Notebook: a minibinder against the ribonuclease P protein component

The surface covered here belongs to the ribonuclease P protein component from a Gammaproteobacteria bacterium, a protein that assists the RNA enzyme that trims precursor tRNA. It combines two characters: a greasy patch formed by helix and strand residues, and a surrounding rim rich in lysine and arginine. The binder is a 75-residue minibinder. Everything below, structures and outcomes alike, comes from computation; nothing has been measured.

Target sequence: MPNSLHSQVSENPAGFPKNARLLTAHQYSRVFANAKAFRDPLFTLLARTSEADSARLGLVIAKKKVKLSVQRNRIKRVARESFRRERQQLPSLDIILIAGRGMDRADNSALSKAFKRQWHKMSSFYTHTPSSST

Starting binder sequence: QELAIILRGVELMRERGASEEDIEEFASGASFMYRLFEENGDVEFDDEEDEEDENNVAYIAATAVFNAFKEEYRQ

Folding the sequences together gives this model.
Amino acid sequence: MPNSLHSQVSENPAGFPKNARLLTAHQYSRVFANAKAFRDPLFTLLARTSEADSARLGLVIAKKKVKLSVQRNRIKRVARESFRRERQQLPSLDIILIAGRGMDRADNSALSKAFKRQWHKMSSFYTHTPSSST
Amino acid sequence: QELAIILRGVELMRERGASEEDIEEFASGASFMYRLFEENGDVEFDDEEDEEDENNVAYIAATAVFNAFKEEYRQ
């Protein structure tokens, strides 16, 4: 007998819960207005302290930088998976990924390592900075 | 003109009594969005249509500008 229909309903049907996502123009605009940049050769992360109680991720991928939709979807999936794994350890930040040129040529392992490096830098910066607590 | 789109958002915020700090923040974010679209053209966002906090004039203004730039630079 297979398991009941409770087969891991914790798997998000949208792949990412709404409270972990930047969804509105205002949420994106707020970060764009005043963000700290964390740069990688393949992408940039913009971060700002969140109005929410936990970290949220937004995604920006120019079609001229990543032309194939399958690659844009892959980049989104890898970024979301990496963020989901680190989210509980991050400060409450609003974060926008801006895809860079050549990002689609990196494999999933390389992207995951690059994201992890930036989550750690981001956490260190905001945990080390005294004013971030209030 | 793209500046005109941002200025229309600023005028809306002033008309509704938004603080100068909120207006400056809106203008800064909208200017970044403009440069993003100008440099990159059609840009894919992970967003949903205008479902949050519609009683805030800054939300209305940001949504209007964002949608205008998305339409202007649509391929």

On the target, the greasy patch includes Tyr28, Phe32, Val60 and Ala62, and the basic rim includes Lys18, Arg21, Arg48, Lys63, Arg72, Lys76 and Arg80. The starting binder meets them with its second helix (Glu25 to Asn40), a short strand (Val43 to Phe45), an acidic loop (Asp46 to Glu51) and its third helix (Ala58 to Phe66). Each variant below is compared with the best design so far, which at first is the starting binder.

1. Adding E39L/N40D/D46S/E48R to the binder should make binding much weaker, so the starting binder stays the best design so far. Glu39 and Asn40 sit at the end of helix 2, where the Glu39 backbone hydrogen-bonds to target Lys64 and Asn40 reaches Ala62 and Lys65. In the loop, Asp46 forms salt bridges with Arg21 and Arg80, and Glu48 forms one with Lys18. The variant has no reliable modelled placement, so its new contacts cannot be read. A likely factor is charge: Arg48 on the binder would put a positive group where a negative one had faced Lys18.

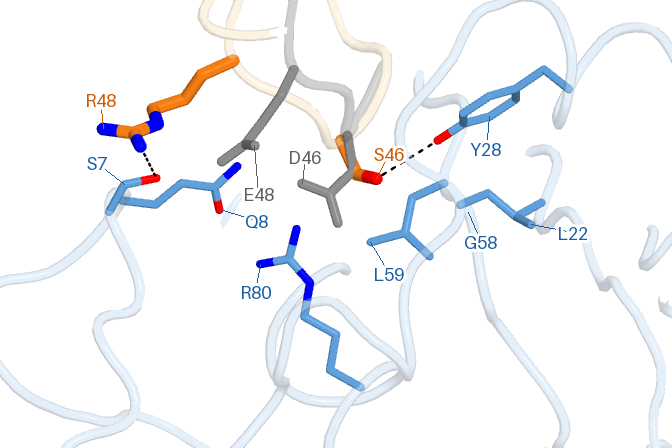
Close-up of D46S and E48R, with the old side chains gray, the new ones orange and target residues including Leu22, Tyr28, Leu59 and Arg80 blue. In every panel, a dashed line is a polar contact in that particular model; the text follows the consensus of the predictions, so the two can differ.

2. Binding with S28R/D47T/E51V/A58N is predicted to improve, and all four replacements are carried forward. On helix 2, Arg28 keeps the contacts Ser28 had, a hydrogen bond to the backbone of target Ala33 and packing against that residue. In the loop, Thr47 settles against Leu23 and Tyr28, which Asp47 only grazed, and Val51 gains a contact with Thr24 where Glu51 had no steady partner. At the start of helix 3, Asn58 sits more firmly on His26 than Ala58 did. The loop may gain because uncharged side chains suit Leu23 and Tyr28 better than an acid does, though the four replacements are not separated.

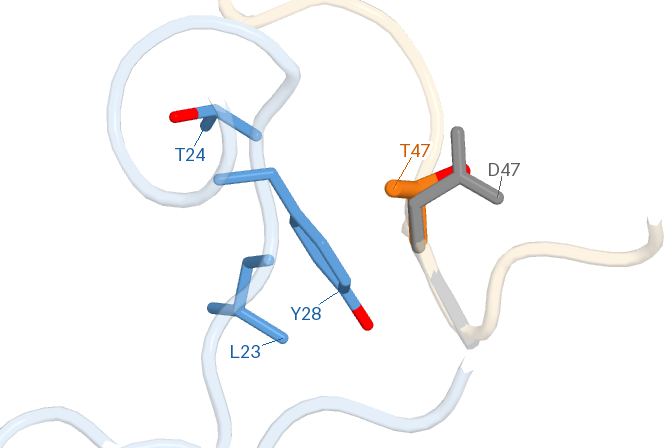
Close-up of D47T, with target residues Leu23, Thr24 and Tyr28.

3. E25Q/F45L/V51I — predicted call: worse. The best design so far is unchanged. On helix 2, Glu25 has a salt bridge with target Arg48; Gln25 keeps only a hydrogen bond. On the strand, Phe45 covers Tyr28, Phe32 and Val60, while Leu45 holds on to Tyr28 alone. In the loop, Ile51 trades Thr24 for Leu23. The smaller, non-aromatic Leu45 probably covers the greasy patch less well, but the lost charge at position 25 may matter too.

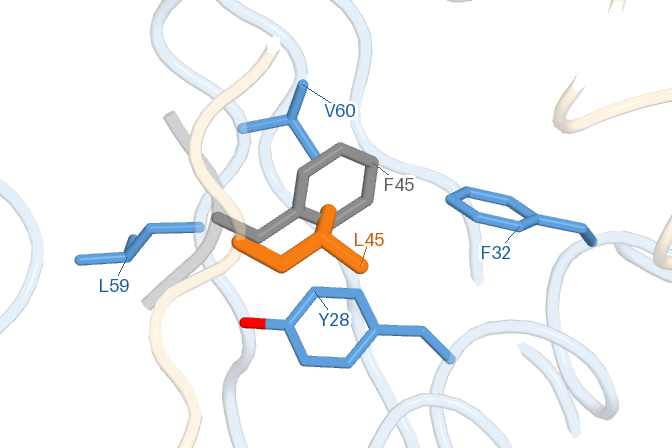
Close-up of F45L, with target residues Tyr28, Phe32, Leu59 and Val60.

4. Introducing E25R/E39L/Y59H is predicted to lower binding to the target by a large margin, and none of it is kept. Arg25 now lies near target Arg48, where Glu25 had formed a salt bridge. Leu39 retains the backbone hydrogen bond to Lys64, and His59, on helix 3, still touches His26 as Tyr59 did. Elsewhere, the loop loses the Asp46 salt bridge with Arg21 and the backbone pairing of Glu48 with Leu23. Repulsion between two positive charges at position 25 is the plainest candidate, though the other replacements are not cleared.

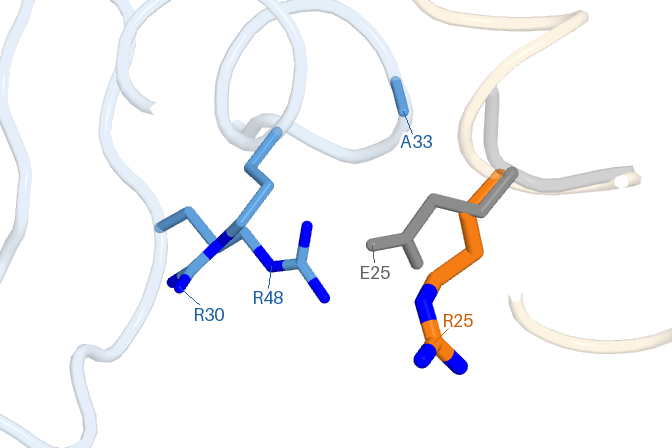
Close-up of E25R, with target residues Arg30, Ala33 and Arg48.

5. It seems that F26Y/F32N/A62L, when placed in the best design so far, is strongly unfavorable to predicted binding; the earlier design stands. On helix 2, Tyr26 merely grazes Ser29, just as Phe26 did. Binder Phe32 rests on target Phe32, Leu46 and Ile98; Asn32 keeps only Phe32, adding a hydrogen bond to its backbone. On helix 3, Leu62 holds Ala25 but loses the His26 contact made by Ala62. The extra bulk at position 62 may fit poorly, but the contacts do not settle which replacement does the damage.

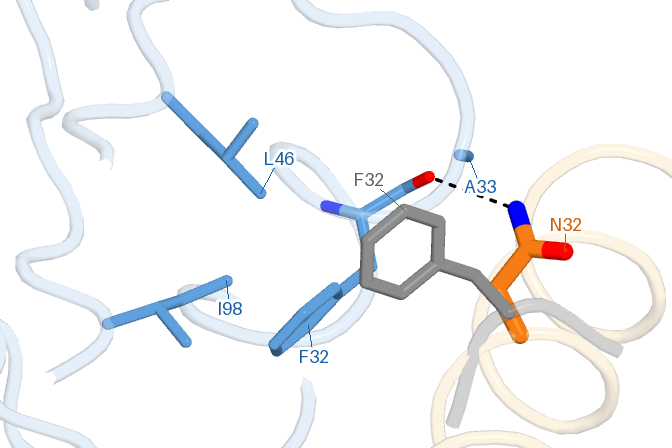
Close-up of F32N, with target residues Phe32, Ala33, Leu46 and Ile98.

6. Scored the R28K/L36H/E44I variant; predicted verdict: strongly detrimental, with no change to the best design so far. Arg28 on helix 2 hydrogen-bonds to the backbone of Ala33, and Leu36, farther along, lies loosely near Phe32 and Val60. Glu44 on the strand pairs with Ile61 through the backbone and forms salt bridges with Arg72 and Lys76. The model gives no trustworthy position for the replacements. Isoleucine has no charge to offer those two basic residues, which probably contributes to the loss.

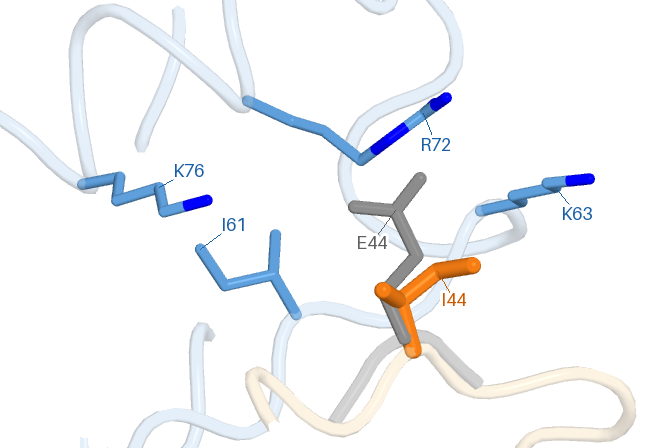
Close-up of E44I, with target residues Ile61, Lys63, Arg72 and Lys76.

7. Adding E25D/G29I/Y59L to the binder should make binding much weaker, and the variant is set aside. Glu25 holds its salt bridge with Arg48, Gly29 passes close to Ser29, Phe32 and Ala33 of the target, and Tyr59 on helix 3 rests against His26. What replaces these contacts is unknown, since the predicted pose is too uncertain to interpret. One plausible problem is size: glycine has no side chain, and isoleucine would bring a bulky one into a close-fitting part of helix 2.

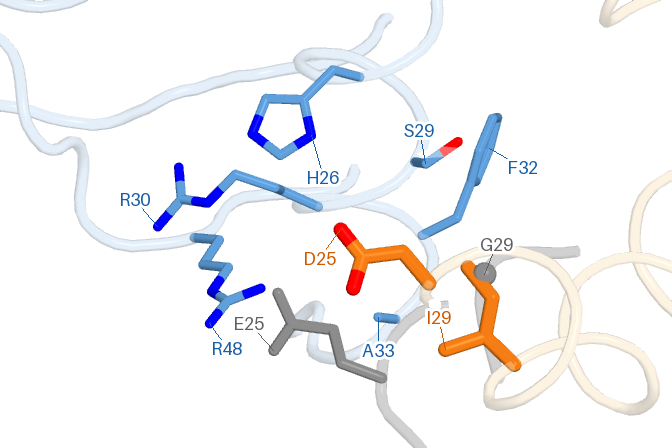
Close-up of G29I and E25D, with target residues including Ser29, Phe32, Ala33 and Arg48.

8. Binding with F45K/Y59Q/T63E is predicted to worsen greatly, so the previous design is retained. On the strand, Lys45 touches Ala25 and Tyr28 but gives up Phe32 and Val60. On helix 3, Gln59 stays on His26, and Glu63 gains a hydrogen bond to the backbone of Ala25, which Thr63 only skimmed. Nearby, Asp42 and Glu44 lose packing against Lys63, and Val43 loses Ala62. The gain at position 63 evidently does not compensate; a charged lysine is probably a poor substitute for phenylalanine on a greasy patch.

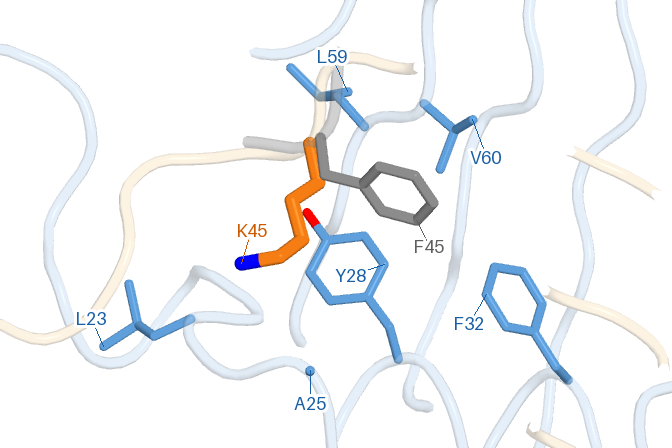
Close-up of F45K, with target residues including Tyr28, Phe32, Leu59 and Val60.

9. E25A/F32M/T47S/E48D — predicted call: much worse. Nothing is carried forward. On helix 2, Ala25 has no salt bridge with Arg48 and only skims Ala33, while Met32 keeps target Phe32 but drops Leu46 and Ile98. In the loop, Ser47 loses Tyr28 and most of its hold on Leu23. Asp48 keeps the backbone pairing and packing with Leu23 but loses the salt bridge to Arg21 that Glu48 makes in the best design so far. Removing the charge opposite Arg48 is a reasonable suspect, though four changes at once prevent a firm assignment.

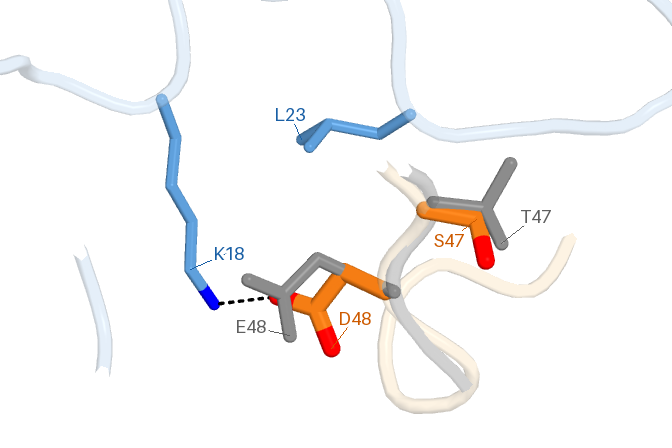
Close-up of E48D and T47S, the old binder laid onto the new pose, with target residues Lys18 and Leu23.

10. Introducing M33N/D46M/E48Y is predicted to lower binding to the target sharply, leaving the best design so far in place. Met33 on helix 2 packs against Ser29 and Phe32. In the loop, Asp46 bridges Arg21 and Arg80, and Glu48 pairs with Arg21 and Leu23. No dependable arrangement emerges for the new residues. Met46 and Tyr48 both remove negative charge facing a basic rim, which may well explain part of the loss.

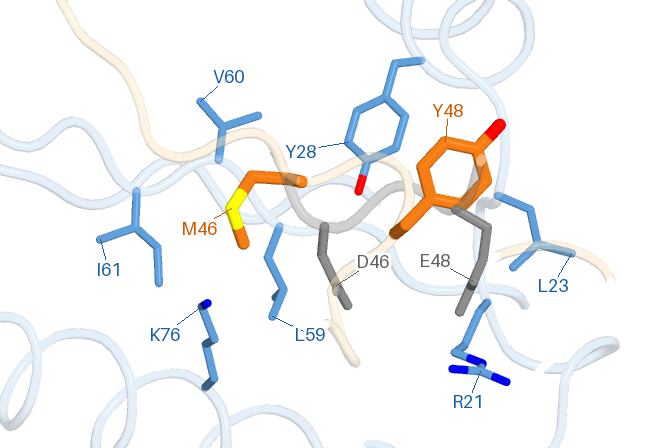
Close-up of D46M and E48Y, with target residues including Arg21, Leu23, Tyr28 and Leu59.

11. It seems that F26I/L36F/E44H, when placed in the best design so far, is strongly unfavorable to predicted binding, and it is not adopted. Phe26 and Leu36, both on helix 2, make only light contact, the first with Ser29 and the second with Phe32 and Val60. Glu44 carries more, with salt bridges to Arg72 and Lys76. The variant's own contacts remain unresolved. Histidine lacks glutamate's negative charge, so the basic pair probably loses its partner.

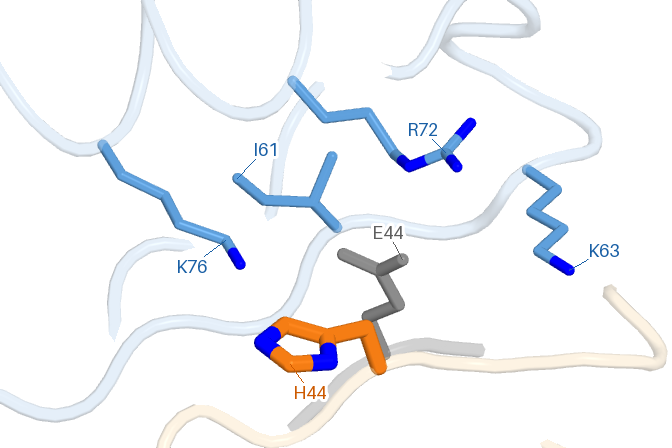
Close-up of E44H, with target residues Ile61, Lys63, Arg72 and Lys76.

12. Scored the L36I/N40P/D46H variant; predicted verdict: strongly detrimental. The earlier design remains the reference. Leu36 lies lightly over Phe32 and Val60, Asn40 at the end of helix 2 contacts Ala62 and hydrogen-bonds to Lys65, and Asp46 in the loop bridges Arg21 and Arg80. How the replacements would sit cannot be judged from so uncertain a model. Losing the negative charge of Asp46 is a likely contributor, with Pro40 and Ile36 untested on their own.

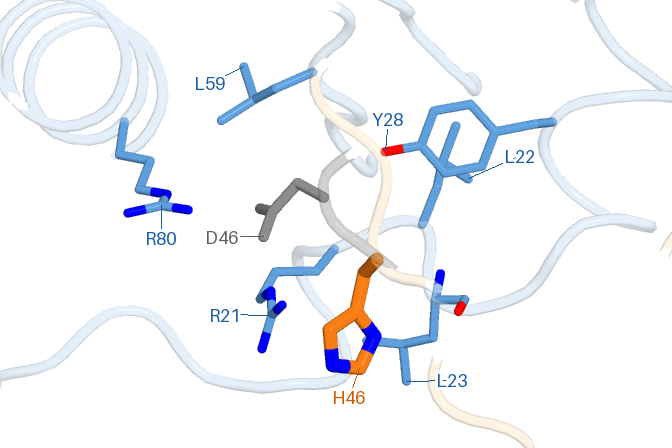
Close-up of D46H, the variant laid onto the earlier design's pose, with target residues including Arg21, Tyr28, Leu59 and Arg80.

13. Adding F32K/D42E/Y59F to the binder should make binding tighter, and this variant becomes the best design so far. On helix 2, Lys32 keeps its contact with target Phe32 but gives up Leu46 and Ile98. In the loop before the strand, Glu42 repeats everything Asp42 did with Lys63, including the salt bridge. On helix 3, Phe59 moves from His26 to Thr24, and Glu48 gains packing against Lys18. These modest shifts do not clearly explain the improvement, and no single replacement can claim it.

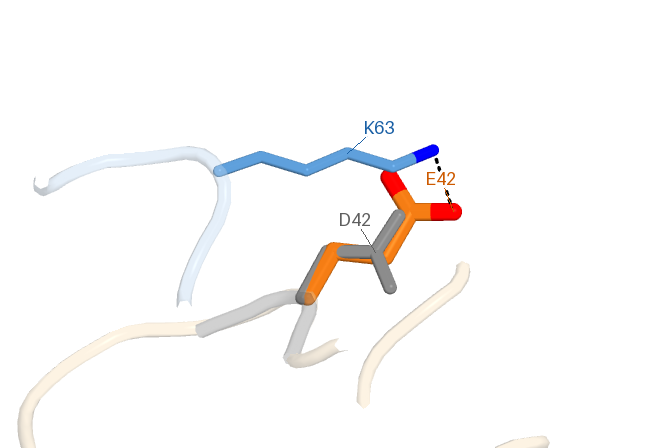
Close-up of D42E, with target residue Lys63.

14. Binding with A30S/V43I/E44S/F45M is predicted to worsen greatly, and the best design so far holds its place. Ser30, on helix 2, grazes Ser29 as Ala30 did. On the strand, Ile43 adds Val60 to the Ala62 contact, but Ser44 replaces two salt bridges with one hydrogen bond to Lys76, and Met45 loses Phe32. The loop suffers too: Asp46 loses its salt bridge with Arg21 and its backbone pairing with Leu59, and Thr47 leaves Tyr28. New contacts from Lys32 and Met33 do not offset this. The missing charge at position 44 is a probable cause, alongside the other strand changes.

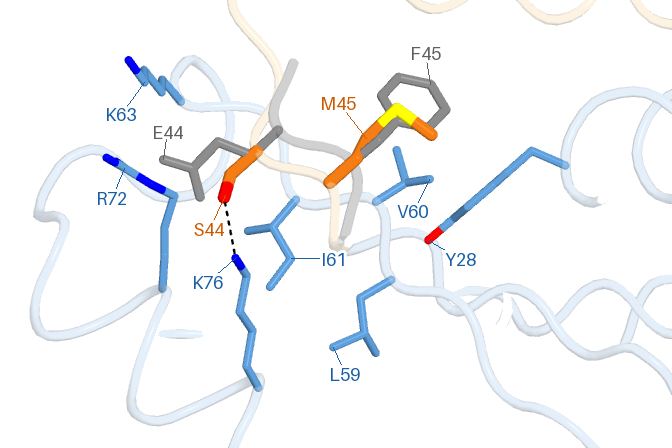
Close-up of E44S and F45M, with target residues including Tyr28, Val60, Arg72 and Lys76.

15. R28G/F45R/A62V — predicted call: much worse. The three replacements are dropped. Arg28 on helix 2 hydrogen-bonds to the backbone of Ala33, Phe45 on the strand covers Tyr28, Phe32 and Val60, and Ala62 on helix 3 nestles against Ala25 and His26. The replacement contacts are not predicted with enough certainty to describe. Arginine at position 45 would set a charge against a mostly greasy patch, a likely though unisolated source of trouble.

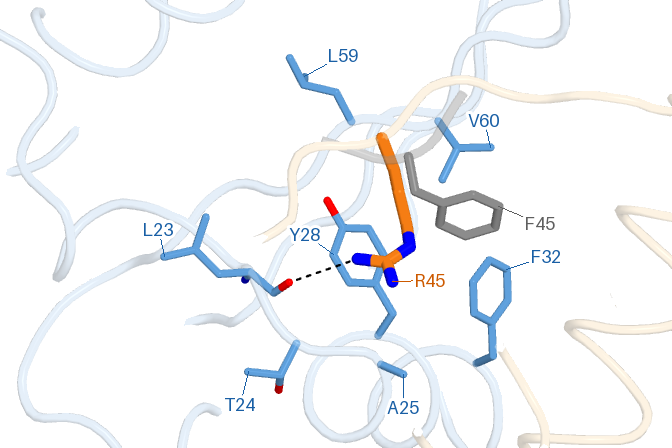
Close-up of F45R, with target residues including Tyr28, Phe32, Leu59 and Val60.

16. Introducing G29S/M33F/N58A is predicted to lower binding to the target by a wide margin, so the best design so far is kept. Gly29 runs close to Ser29, Phe32 and Ala33; Met33, also on helix 2, packs on Ser29 and Phe32; Asn58 on helix 3 packs on His26. The modelled complex is too ill-defined to show what follows. Even serine's small side chain may crowd the space beside glycine, but the larger Phe33 and the shortened Ala58 are equally open to suspicion.

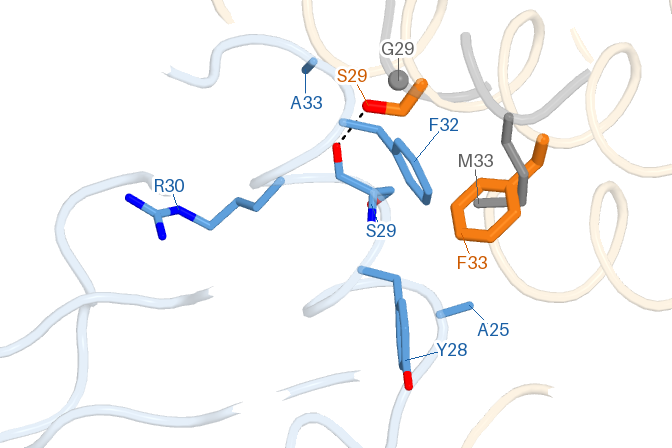
Close-up of M33F and G29S, with target residues including Ser29, Phe32 and Ala33.

17. It seems that L36I/T47D/N58Y, when placed in the best design so far, is strongly unfavorable to predicted binding, and nothing changes in the reference design. On helix 2, Ile36 touches Phe32 rather than Val60. In the loop, Asp47 loses the firm contact Thr47 had with Leu23 and Tyr28, and Val51 also leaves Leu23. Tyr58 on helix 3 stays on His26. Glu48 even gains a salt bridge with Lys18, so not every contact declines. An acid at position 47 probably suits Leu23 poorly, but the other replacements may share the blame.

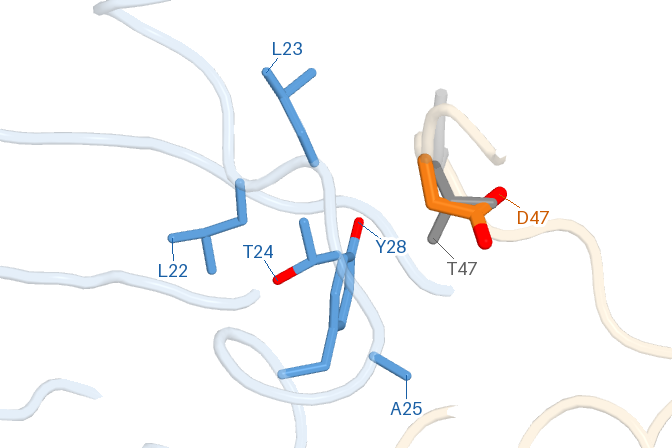
Close-up of T47D, with target residues including Leu22, Leu23 and Tyr28.

18. Scored the E48D/E49P/F66L variant; predicted verdict: beneficial, making it the best design so far. In the loop, Asp48 keeps its backbone pairing and packing with Leu23 while its salt bridge moves from Arg21 to Lys18. Pro49, like Glu49, has no steady contact with the target. On helix 3, Leu66 still covers Ala25. Thr47 gains Thr24, while Glu44 loses packing against Arg72 but keeps the salt bridge. Asp48 preserves the negative charge the rim favors, yet the contacts do not show which replacement brings the gain.

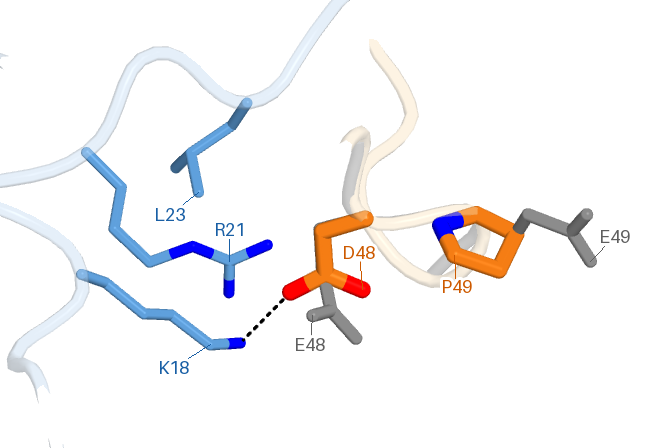
Close-up of E48D and E49P, with target residues Lys18, Arg21 and Leu23.

19. Adding R28I/E44N/F45M to the binder should make binding much weaker, and the variant is not carried forward. On helix 2, Ile28 still packs on Ala33 but loses the hydrogen bond to its backbone. On the strand, Asn44 loses the backbone pairing with Ile61 and both salt bridges, and Met45 gives up Val60. Glu42 also loses its backbone pairing with Lys63, and Val43 leaves Ala62; a new contact between Phe59 and His26 is little compensation. Neutral Asn44 cannot replace the charge of glutamate, which probably accounts for some of the loss.

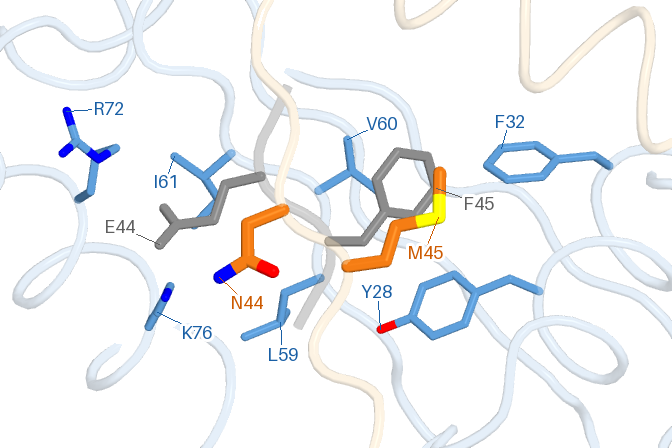
Close-up of F45M and E44N, with target residues including Tyr28, Phe32, Arg72 and Lys76.

The overall best is the variant from paragraph 18, predicted to bind far better than the starting binder. It combines S28R, F32K, D42E, D47T, E48D, E49P, E51V, A58N, Y59F and F66L.

Final binder sequence: QELAIILRGVELMRERGASEEDIEEFARGASKMYRLFEENGEVEFDTDPDVEDENNVNFIAATAVLNAFKEEYRQ

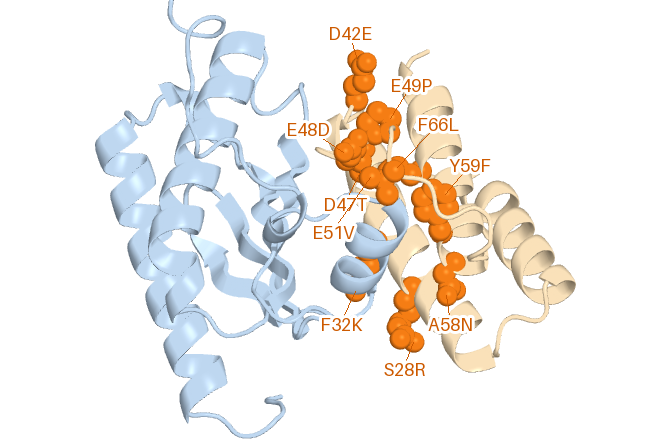
The whole final complex, with the target pale blue, the binder pale orange and the side chains that differ from the start shown as orange spheres.

What this target wants, as far as the predictions go, is acid against its basic rim and a snug, greasy centre. They favor glutamate at 25 facing Arg48, glutamate at 44 facing Arg72 and Lys76, and aspartate at 46 facing Arg21 and Arg80; every substitute tried at these positions belonged to a losing variant. An acid also serves at 42 and 48, although E48D appeared in both a losing and a winning combination. Phenylalanine is favored at 45, where leucine, methionine, lysine and arginine all came with losses.

Around that core, the predictions favor threonine at 47, arginine at 28, asparagine at 58 and an aromatic residue at 59, with phenylalanine the best seen. They favor leaving Gly29, Leu36 and Ala62 alone. Position 32 is less easily read: lysine came with a gain, asparagine and methionine with losses. The things to avoid are neutral or positive side chains opposite the basic rim, charge at position 45, and added bulk at 29 or 62. Since the replacements were always tested in groups, these are preferences to test one at a time, not settled rules.